Biochemist: This site on a Burkholderiaceae universal stress protein combines a strand's backbone, greasy leucines and charged helices. How can one minibinder satisfy all three?

Target: MYRNILVALDGSESSQRALEEVLRIGASPDTRVRLVHVLEASALASYPVNYRSQVRDAARRVLDAAQERLRAAGIECESELDETRTPDDTIADALQRCAQRMDADLVVMGTRGRGGLPRLVLGSVAEAFLRHSTCAVLLMRAASQRGAPA

Starting binder: MSESEEEKKIRELHKKLAKKFREKYKVPEFSENGDAILVVNIEDFVLAMSRSSEDEEDPEKNYSFAIGKRENGKLREPTLEELKEALKLLD

This is the structural model for those sequences.
């Protein structure tokens, strides 16, 4: 049984499947769930300064909607909007820090990679995260992406 | 074409690893909504399992399992001795 579950959301269909899998797993009273979305600071900086708060607000709303879905199903959870720190800092690095802070024993994320076992073809964020992960990682791929090119 | 003694041992270790992985980790249920793959790093080993069916009575037929060894940022097939090592690490 997993006790500390981190769910990485980016608003994509595969990340919505990640959220649905948490709903299917359910949460025991002993399970803590945290939702996280990571904004790349470099991508945020590409917007006009007066638009950046709107980008952050939109990201917050994605997290809030996901949190409401879990709470409506009786799953208590927290949410976090995070940002990368430097040009060398990646989304995977930020996710590792989030997982470490909550002592995650499961990280759930969507992937746009294709192929199945035994050939693991992963999206760039998932592959980068797995390279240094010390906990179990659950990768979700939406049915519309089954068999699709990466 | 005959299978070597080493290839036979590798296949048997692979089956044992899949069984131990399935017993140690909660693999997600089968879903028509998409694929779910559970991946675990143990040292330089990468182990992955998905549930491919719910209808078979033989548990080995309901799961797909793969194991790789990460070396210089790439995955390769483990050797016989590495599979023995991985099995011990799952204990």
């Amino acid at each position: 049984m997993y006790r500390n579950i981190l769910v990485a959301l980016d608003g994509s269909e595969s990340s919505q499947r990640a959220l649905e899998e948490v709903l299917r797993i359910g949460a025991s009273p002993d399970t803590r769930v945290r939702l996280v979305h990571v904004l790349e600071a470099s991508a945020l900086a590409s917007y006009p300064v007066n638009y950046r708060s709107q980008v952050r607000d939109a990201a917050r709303r994605v997290l809030d909607a996901a949190q409401e879905r879990l709470r409506a199903a009786g799953i208590e959870c927290e949410s976090e909007l995070d940002e990368t720190r430097t040009p060398d800092d990646t989304i995977a690095d930020a996710l590792q820090r989030c997982a470490q802070r909550m002592d995650a024993d499961l990280v759930v994320m969507g992937t746009r990679g294709r192929g199945g076992l035994p050939r693991l073809v992963l999206g760039s964020v998932a592959e980068a995260f797995l390279r240094h992960s010390t906990c179990a990682v659950l990768l979700m791929r939406a049915a519309s992406q089954r068999g699709a090119p990466a | 074409m005959s299978e070597s003694e080493e290839e036979k041992k590798i296949r048997e270790l692979h089956k044992k690893l899949a069984k131990k992985f399935r017993e140690k980790y909660k693999v997600p249920e089968f879903s028509e909504n998409g694929d779910a793959i559970l991946v675990v790093n143990i040292e330089d080993f990468v182990l992955a399992m998905s549930r491919s069916s719910e209808d078979e009575e033989d548990p080995e037929k309901n799961y797909s399992f793969a194991i790789g060894k990460r070396e210089n940022g790439k995955l390769r097939e483990p050797t016989l001795e590495e599979l023995k090592e991985a099995l011990k690490l799952l204990d």

Structural biologist: We have only predictions: all structures and binding effects here are computed, not measured.

Biochemist: Binder D35 makes salt bridges with target R141 and R146, and binder L38 rests on target L138. Which way does binding move with D35N and L38H?

Structural biologist: Sharply downward, in prediction. No reliable pose emerges, so lost charge and weaker hydrophobic packing are only suspects.

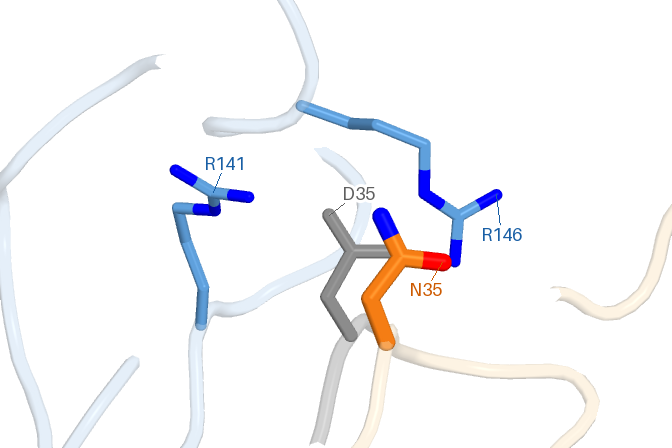
D35N overlaid on the earlier pose, with the old side chain gray, the new orange, and target R141 and R146 blue. The close-ups each come from a single predicted structure, whose polar contacts are dashed; the text counts only contacts that most of the models share.

Biochemist: L38R replaces that leucine again, and A48G removes a methyl grazing target L117 and L120. Good or bad?

Structural biologist: Very bad for predicted binding. The pose is uncertain, but arginine, like histidine, may suit target L138 poorly.

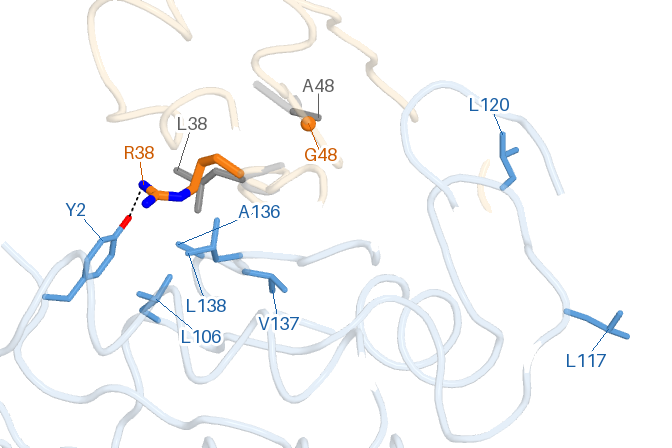
L38R and A48G with target L117, L120 and L138.

Biochemist: Binder N33 makes backbone hydrogen bonds with target R17 and A143. Does N33T, with D35Y at the bridging aspartate, raise, lower or preserve binding?

Structural biologist: It is predicted to lower it. There is no dependable pose to explain why, though the acid is again missing.

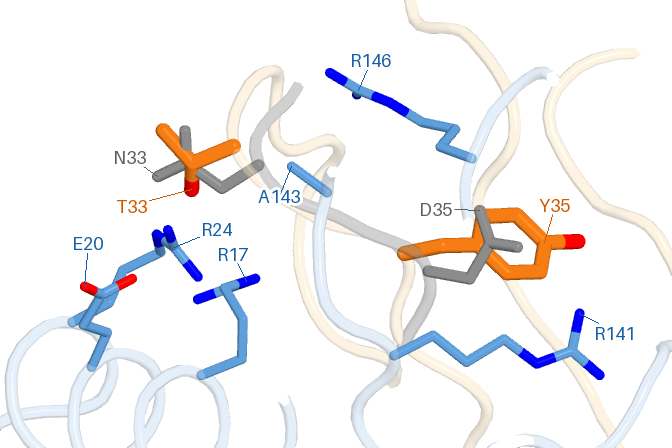
N33T and D35Y with target R17, R141, A143 and R146.

Biochemist: Binder S31 brushes target R24 and R146, and binder R70 skims target L130 and R131. Do S31P and R70F help, hurt or neither?

Structural biologist: They help predicted binding and enter the working design. Binder F70 lies against target R131, while the proline grazes target E21 and M140. Removing a positive charge near arginine plausibly contributes, but neither mutation is isolated.

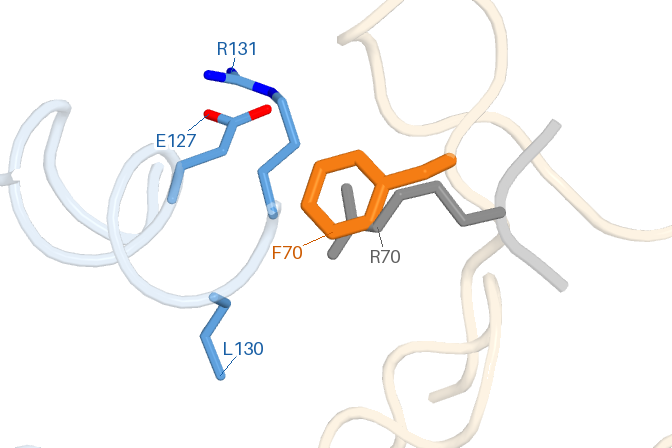
R70F with target E127, L130 and R131.

Biochemist: Binder D35 still bridges to target R141; binder M49 has no lasting contact. Where do D35E and M49S stand against the working design?

Structural biologist: Ahead, as modelled, so both stay. Glutamate keeps the salt bridge and backbone bond, and serine remains off the interface. These contacts don't explain the gain.

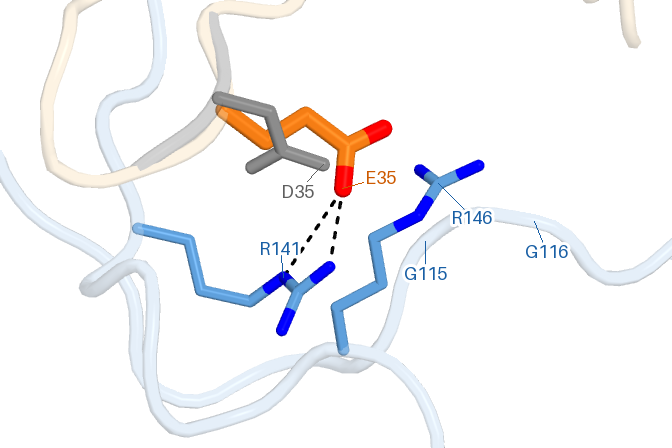
D35E with target R141 and R146.

Biochemist: Binder P28 sits against target L138, while binder F30 has no steady partner. Which way with P28L and F30L?

Structural biologist: Predicted binding moves upward, and both carry forward. Binder L28 loses contact, and binder L30 only brushes target R24 and L138. The benefit may be indirect: binder P31 and I37 settle against target E21 and L117 respectively, although the bridge to target R141 goes.

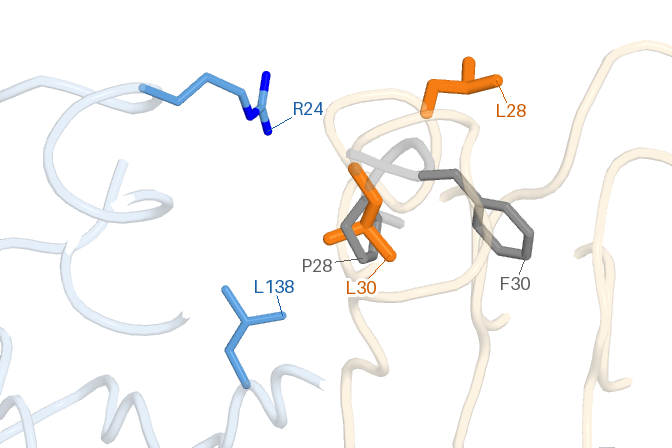
P28L and F30L with target R24 and L138, the old binder overlaid on the new pose.

Biochemist: Binder P31 now nestles against target E21 and R24; binder S50 grazes target L117. Are P31W and S50Y good or bad?

Structural biologist: Very bad, by prediction. Tryptophan meets target L138 and tyrosine target G115 and G116, but binder E29 loses its backbone bond to target R24. The bulky rings may unseat their neighbors.

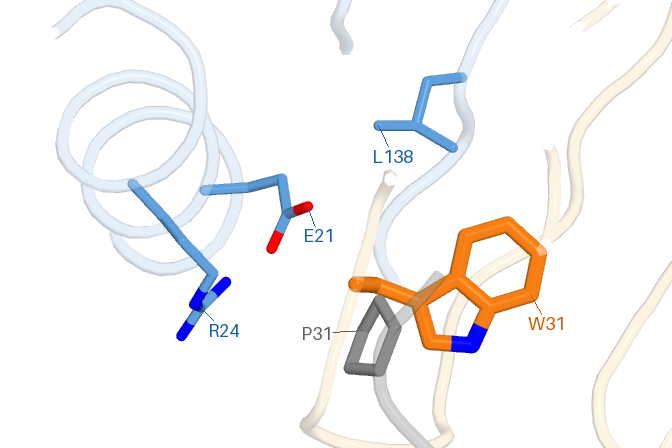
P31W with target E21, R24 and L138.

Biochemist: Binder I37 touches target L117, and binder F70 covers target E127, L130 and R131. Do I37V and F70Y raise, lower or preserve binding?

Structural biologist: They lower computed binding greatly. Valine loses target L117; tyrosine bonds to target E127's backbone but leaves L130. Lost hydrophobic packing at either position could be responsible.

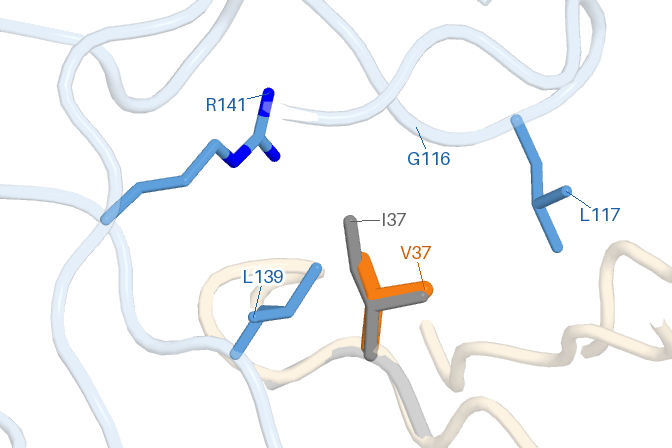
I37V with target L117 and L139.

Biochemist: How would you rate F70W at that same ring, plus S49M, where serine skims target L117?

Structural biologist: The pair hurts predicted binding. Both positions keep their partners, so the contacts leave the cause open.

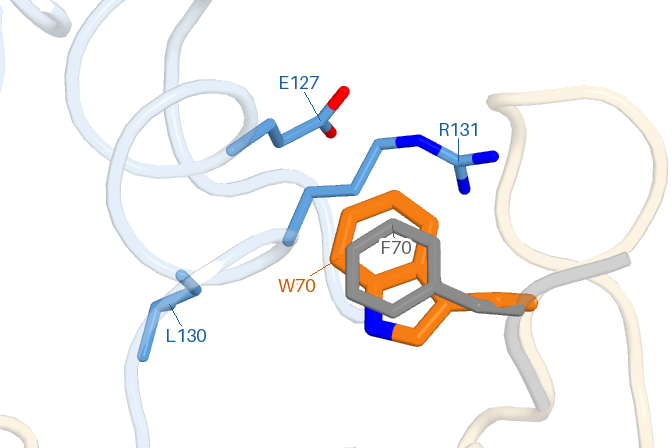
F70W with target E127, L130 and R131.

Biochemist: Binder I37 leans on target L117, which binder F65 just reaches. Where do I37L and F65D stand?

Structural biologist: About level in prediction, so the working design is unchanged. Leucine keeps the backbone bond to target L139 and packs there instead, perhaps an even trade. Aspartate stays peripheral.

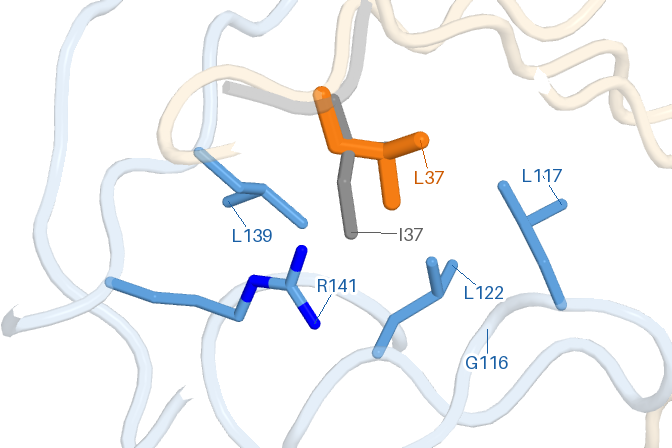
I37L with target L117 and L139.

Biochemist: Binder A36 contacts target M140. Which way does binding move with A36V and, at that peripheral position, F65W?

Structural biologist: Modelled binding stays about flat, and neither is kept. Valine adds target E21 and L138, while tryptophan grazes target L117 and P118. There seems to be room, but little reward for filling it.

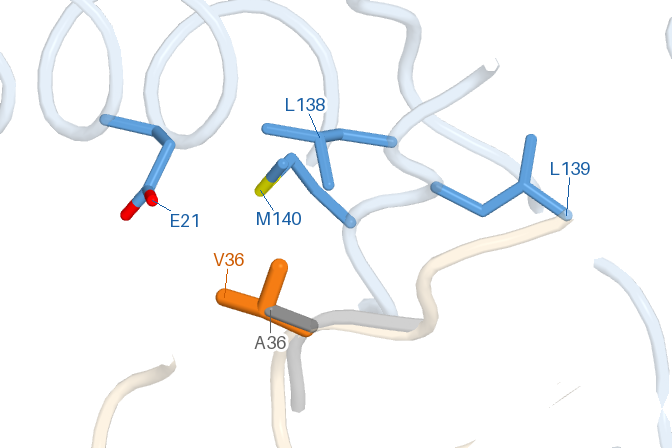
A36V with target E21, L138 and M140.

Biochemist: Binder I67 brushes target L120. Good or bad: I67M, with F70L replacing the ring on the target helix?

Structural biologist: Bad for predicted binding. Methionine stays marginal, and leucine retains only target R131, suggesting it covers the helix less well.

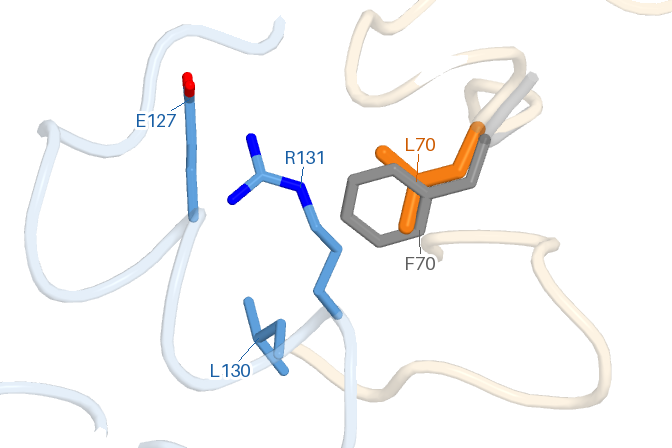
F70L with target E127, L130 and R131.

Biochemist: Binder V46 rests on target L120, with binder S50 just reaching target L117. Do V46M and S50L raise, lower or preserve binding?

Structural biologist: They lower it, as computed. Methionine switches to target L130 and leucine engages target L117, but binder I37, V39 and A66 lose contacts with the target's loop leucines, possibly through crowding.

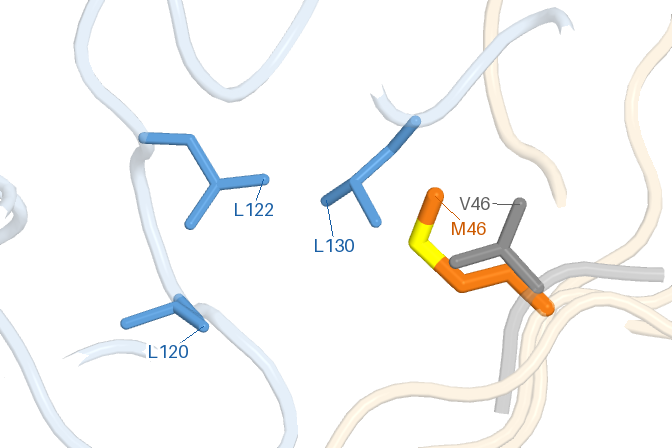
V46M with target L120, L122 and L130.

Biochemist: Rate F65Y, at the fringe of target L117, with F70R, replacing the ring against target R131.

Structural biologist: They hurt predicted binding badly. Tyrosine still hardly engages, while arginine puts positive charge beside target R131, which loses its bond to binder G73. Repulsion is a likely contributor.

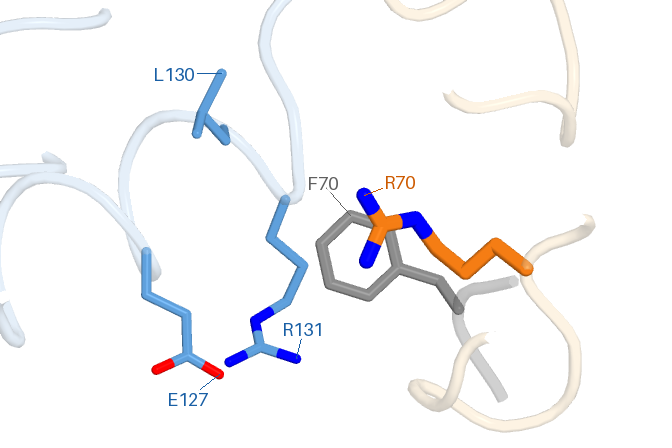
F70R with target E127, L130 and R131.

Biochemist: Binder E35 now forms a salt bridge with target R17, and binder A66 touches target L120. Where do E35W and A66W stand?

Structural biologist: Far behind in prediction, with a shifted pose. Binder W35 meets target T111 and R141 without a salt bridge, and binder W66 finds no stable contact. Lost charge and excess bulk may both matter.

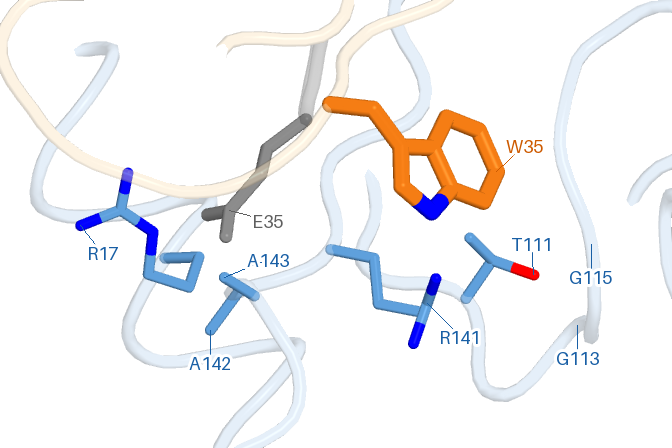
E35W with target R17, T111 and R141.

Biochemist: Binder V39 sits among target L122, L130 and L139. Which way with V39W, plus I37V beside target L117?

Structural biologist: Steeply downward, as modelled. Tryptophan keeps those partners and the backbone bonds survive, but binder V37 moves to target L120, which binder V46 and A66 lose. The ring may be too large, though I37V also appears in an earlier large loss.

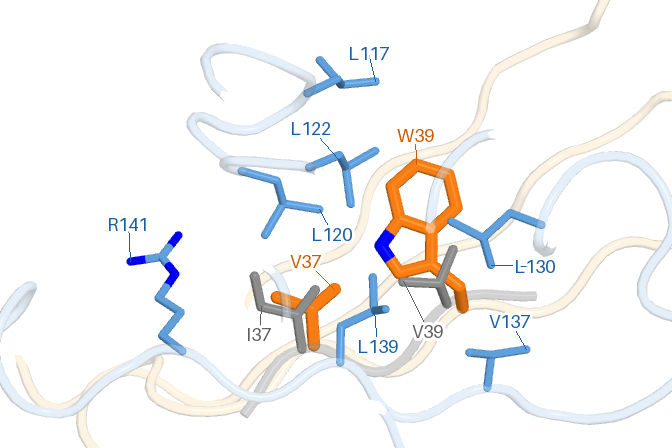
V39W and I37V with target L117, L120, L122, L130 and L139.

Biochemist: Binder N41 hydrogen-bonds to target L130's backbone. Good or bad: N41L, with A66T at the alanine against target L120?

Structural biologist: Very bad for expected binding. Leucine touches target L130 and R131, but its side chain cannot hydrogen-bond; threonine shifts to target L117. Either the missing bond or disturbed loop packing could explain it.

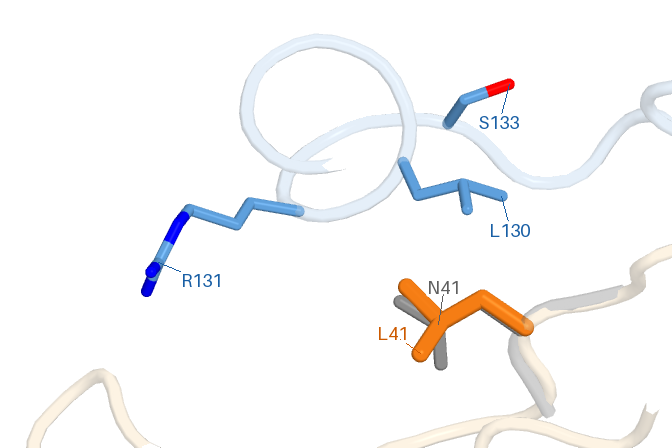
N41L with target L130, R131 and S133.

Biochemist: Binder L30 skims target R24 and L138, and binder P31 lies against target E21 and R24. Do L30F and P31M raise, lower or preserve binding?

Structural biologist: They lower predicted binding. Both new residues merely graze target E21, with methionine also brushing target L138. Proline's rigidity may help seat this loop.

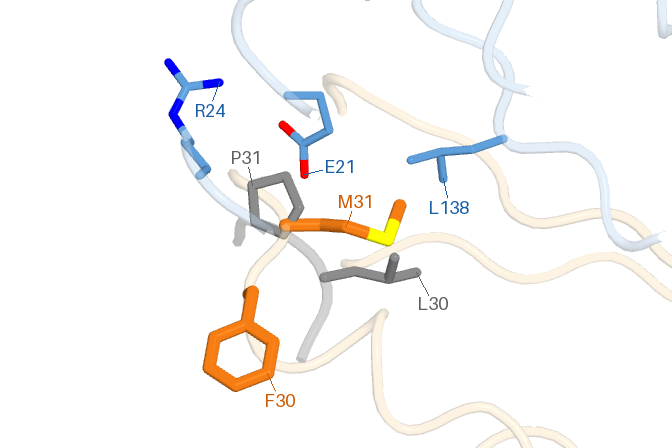
L30F and P31M with target E21, R24 and L138.

Biochemist: Which design comes out best?

Structural biologist: The one carrying P28L, F30L, S31P, D35E, M49S and R70F. It has a confidently modelled interface and is predicted to bind far better than the start.

Final binder: MSESEEEKKIRELHKKLAKKFREKYKVLELPENGEAILVVNIEDFVLASSRSSEDEEDPEKNYSFAIGKFENGKLREPTLEELKEALKLLD

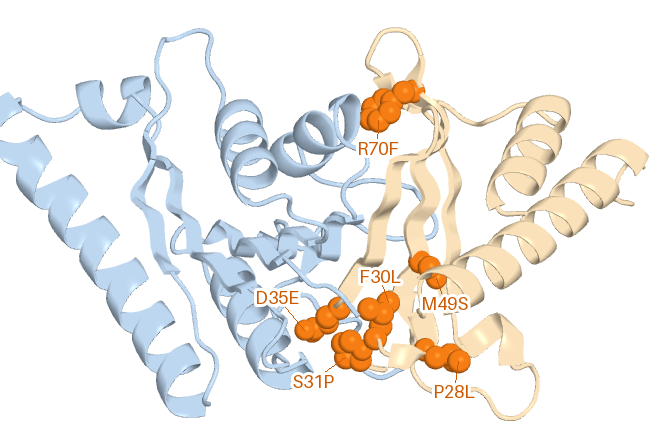
The final complex, with the target pale blue, the binder pale orange and the changed side chains as orange spheres.

Biochemist: So what does this target want?

Structural biologist: The predictions favor a binder strand whose I37 and V39 pair with the backbone of target L139 and V137. They favor medium aliphatic side chains at binder positions 37 to 39, a hydrogen-bond donor at 41, and compact V46 and A66 against target L120. Around that core, they favor an acid at binder 35 near the target's arginines, proline at binder 31, and phenylalanine at binder 70 across target E127, L130 and R131. Binder 36 and 65 appear tolerant.

Because the mutations come in pairs, each preference is an inference. The predictions argue against polar replacements at binder 38, large rings at 31, 35, 39 or 66, and positive charge beside target R131.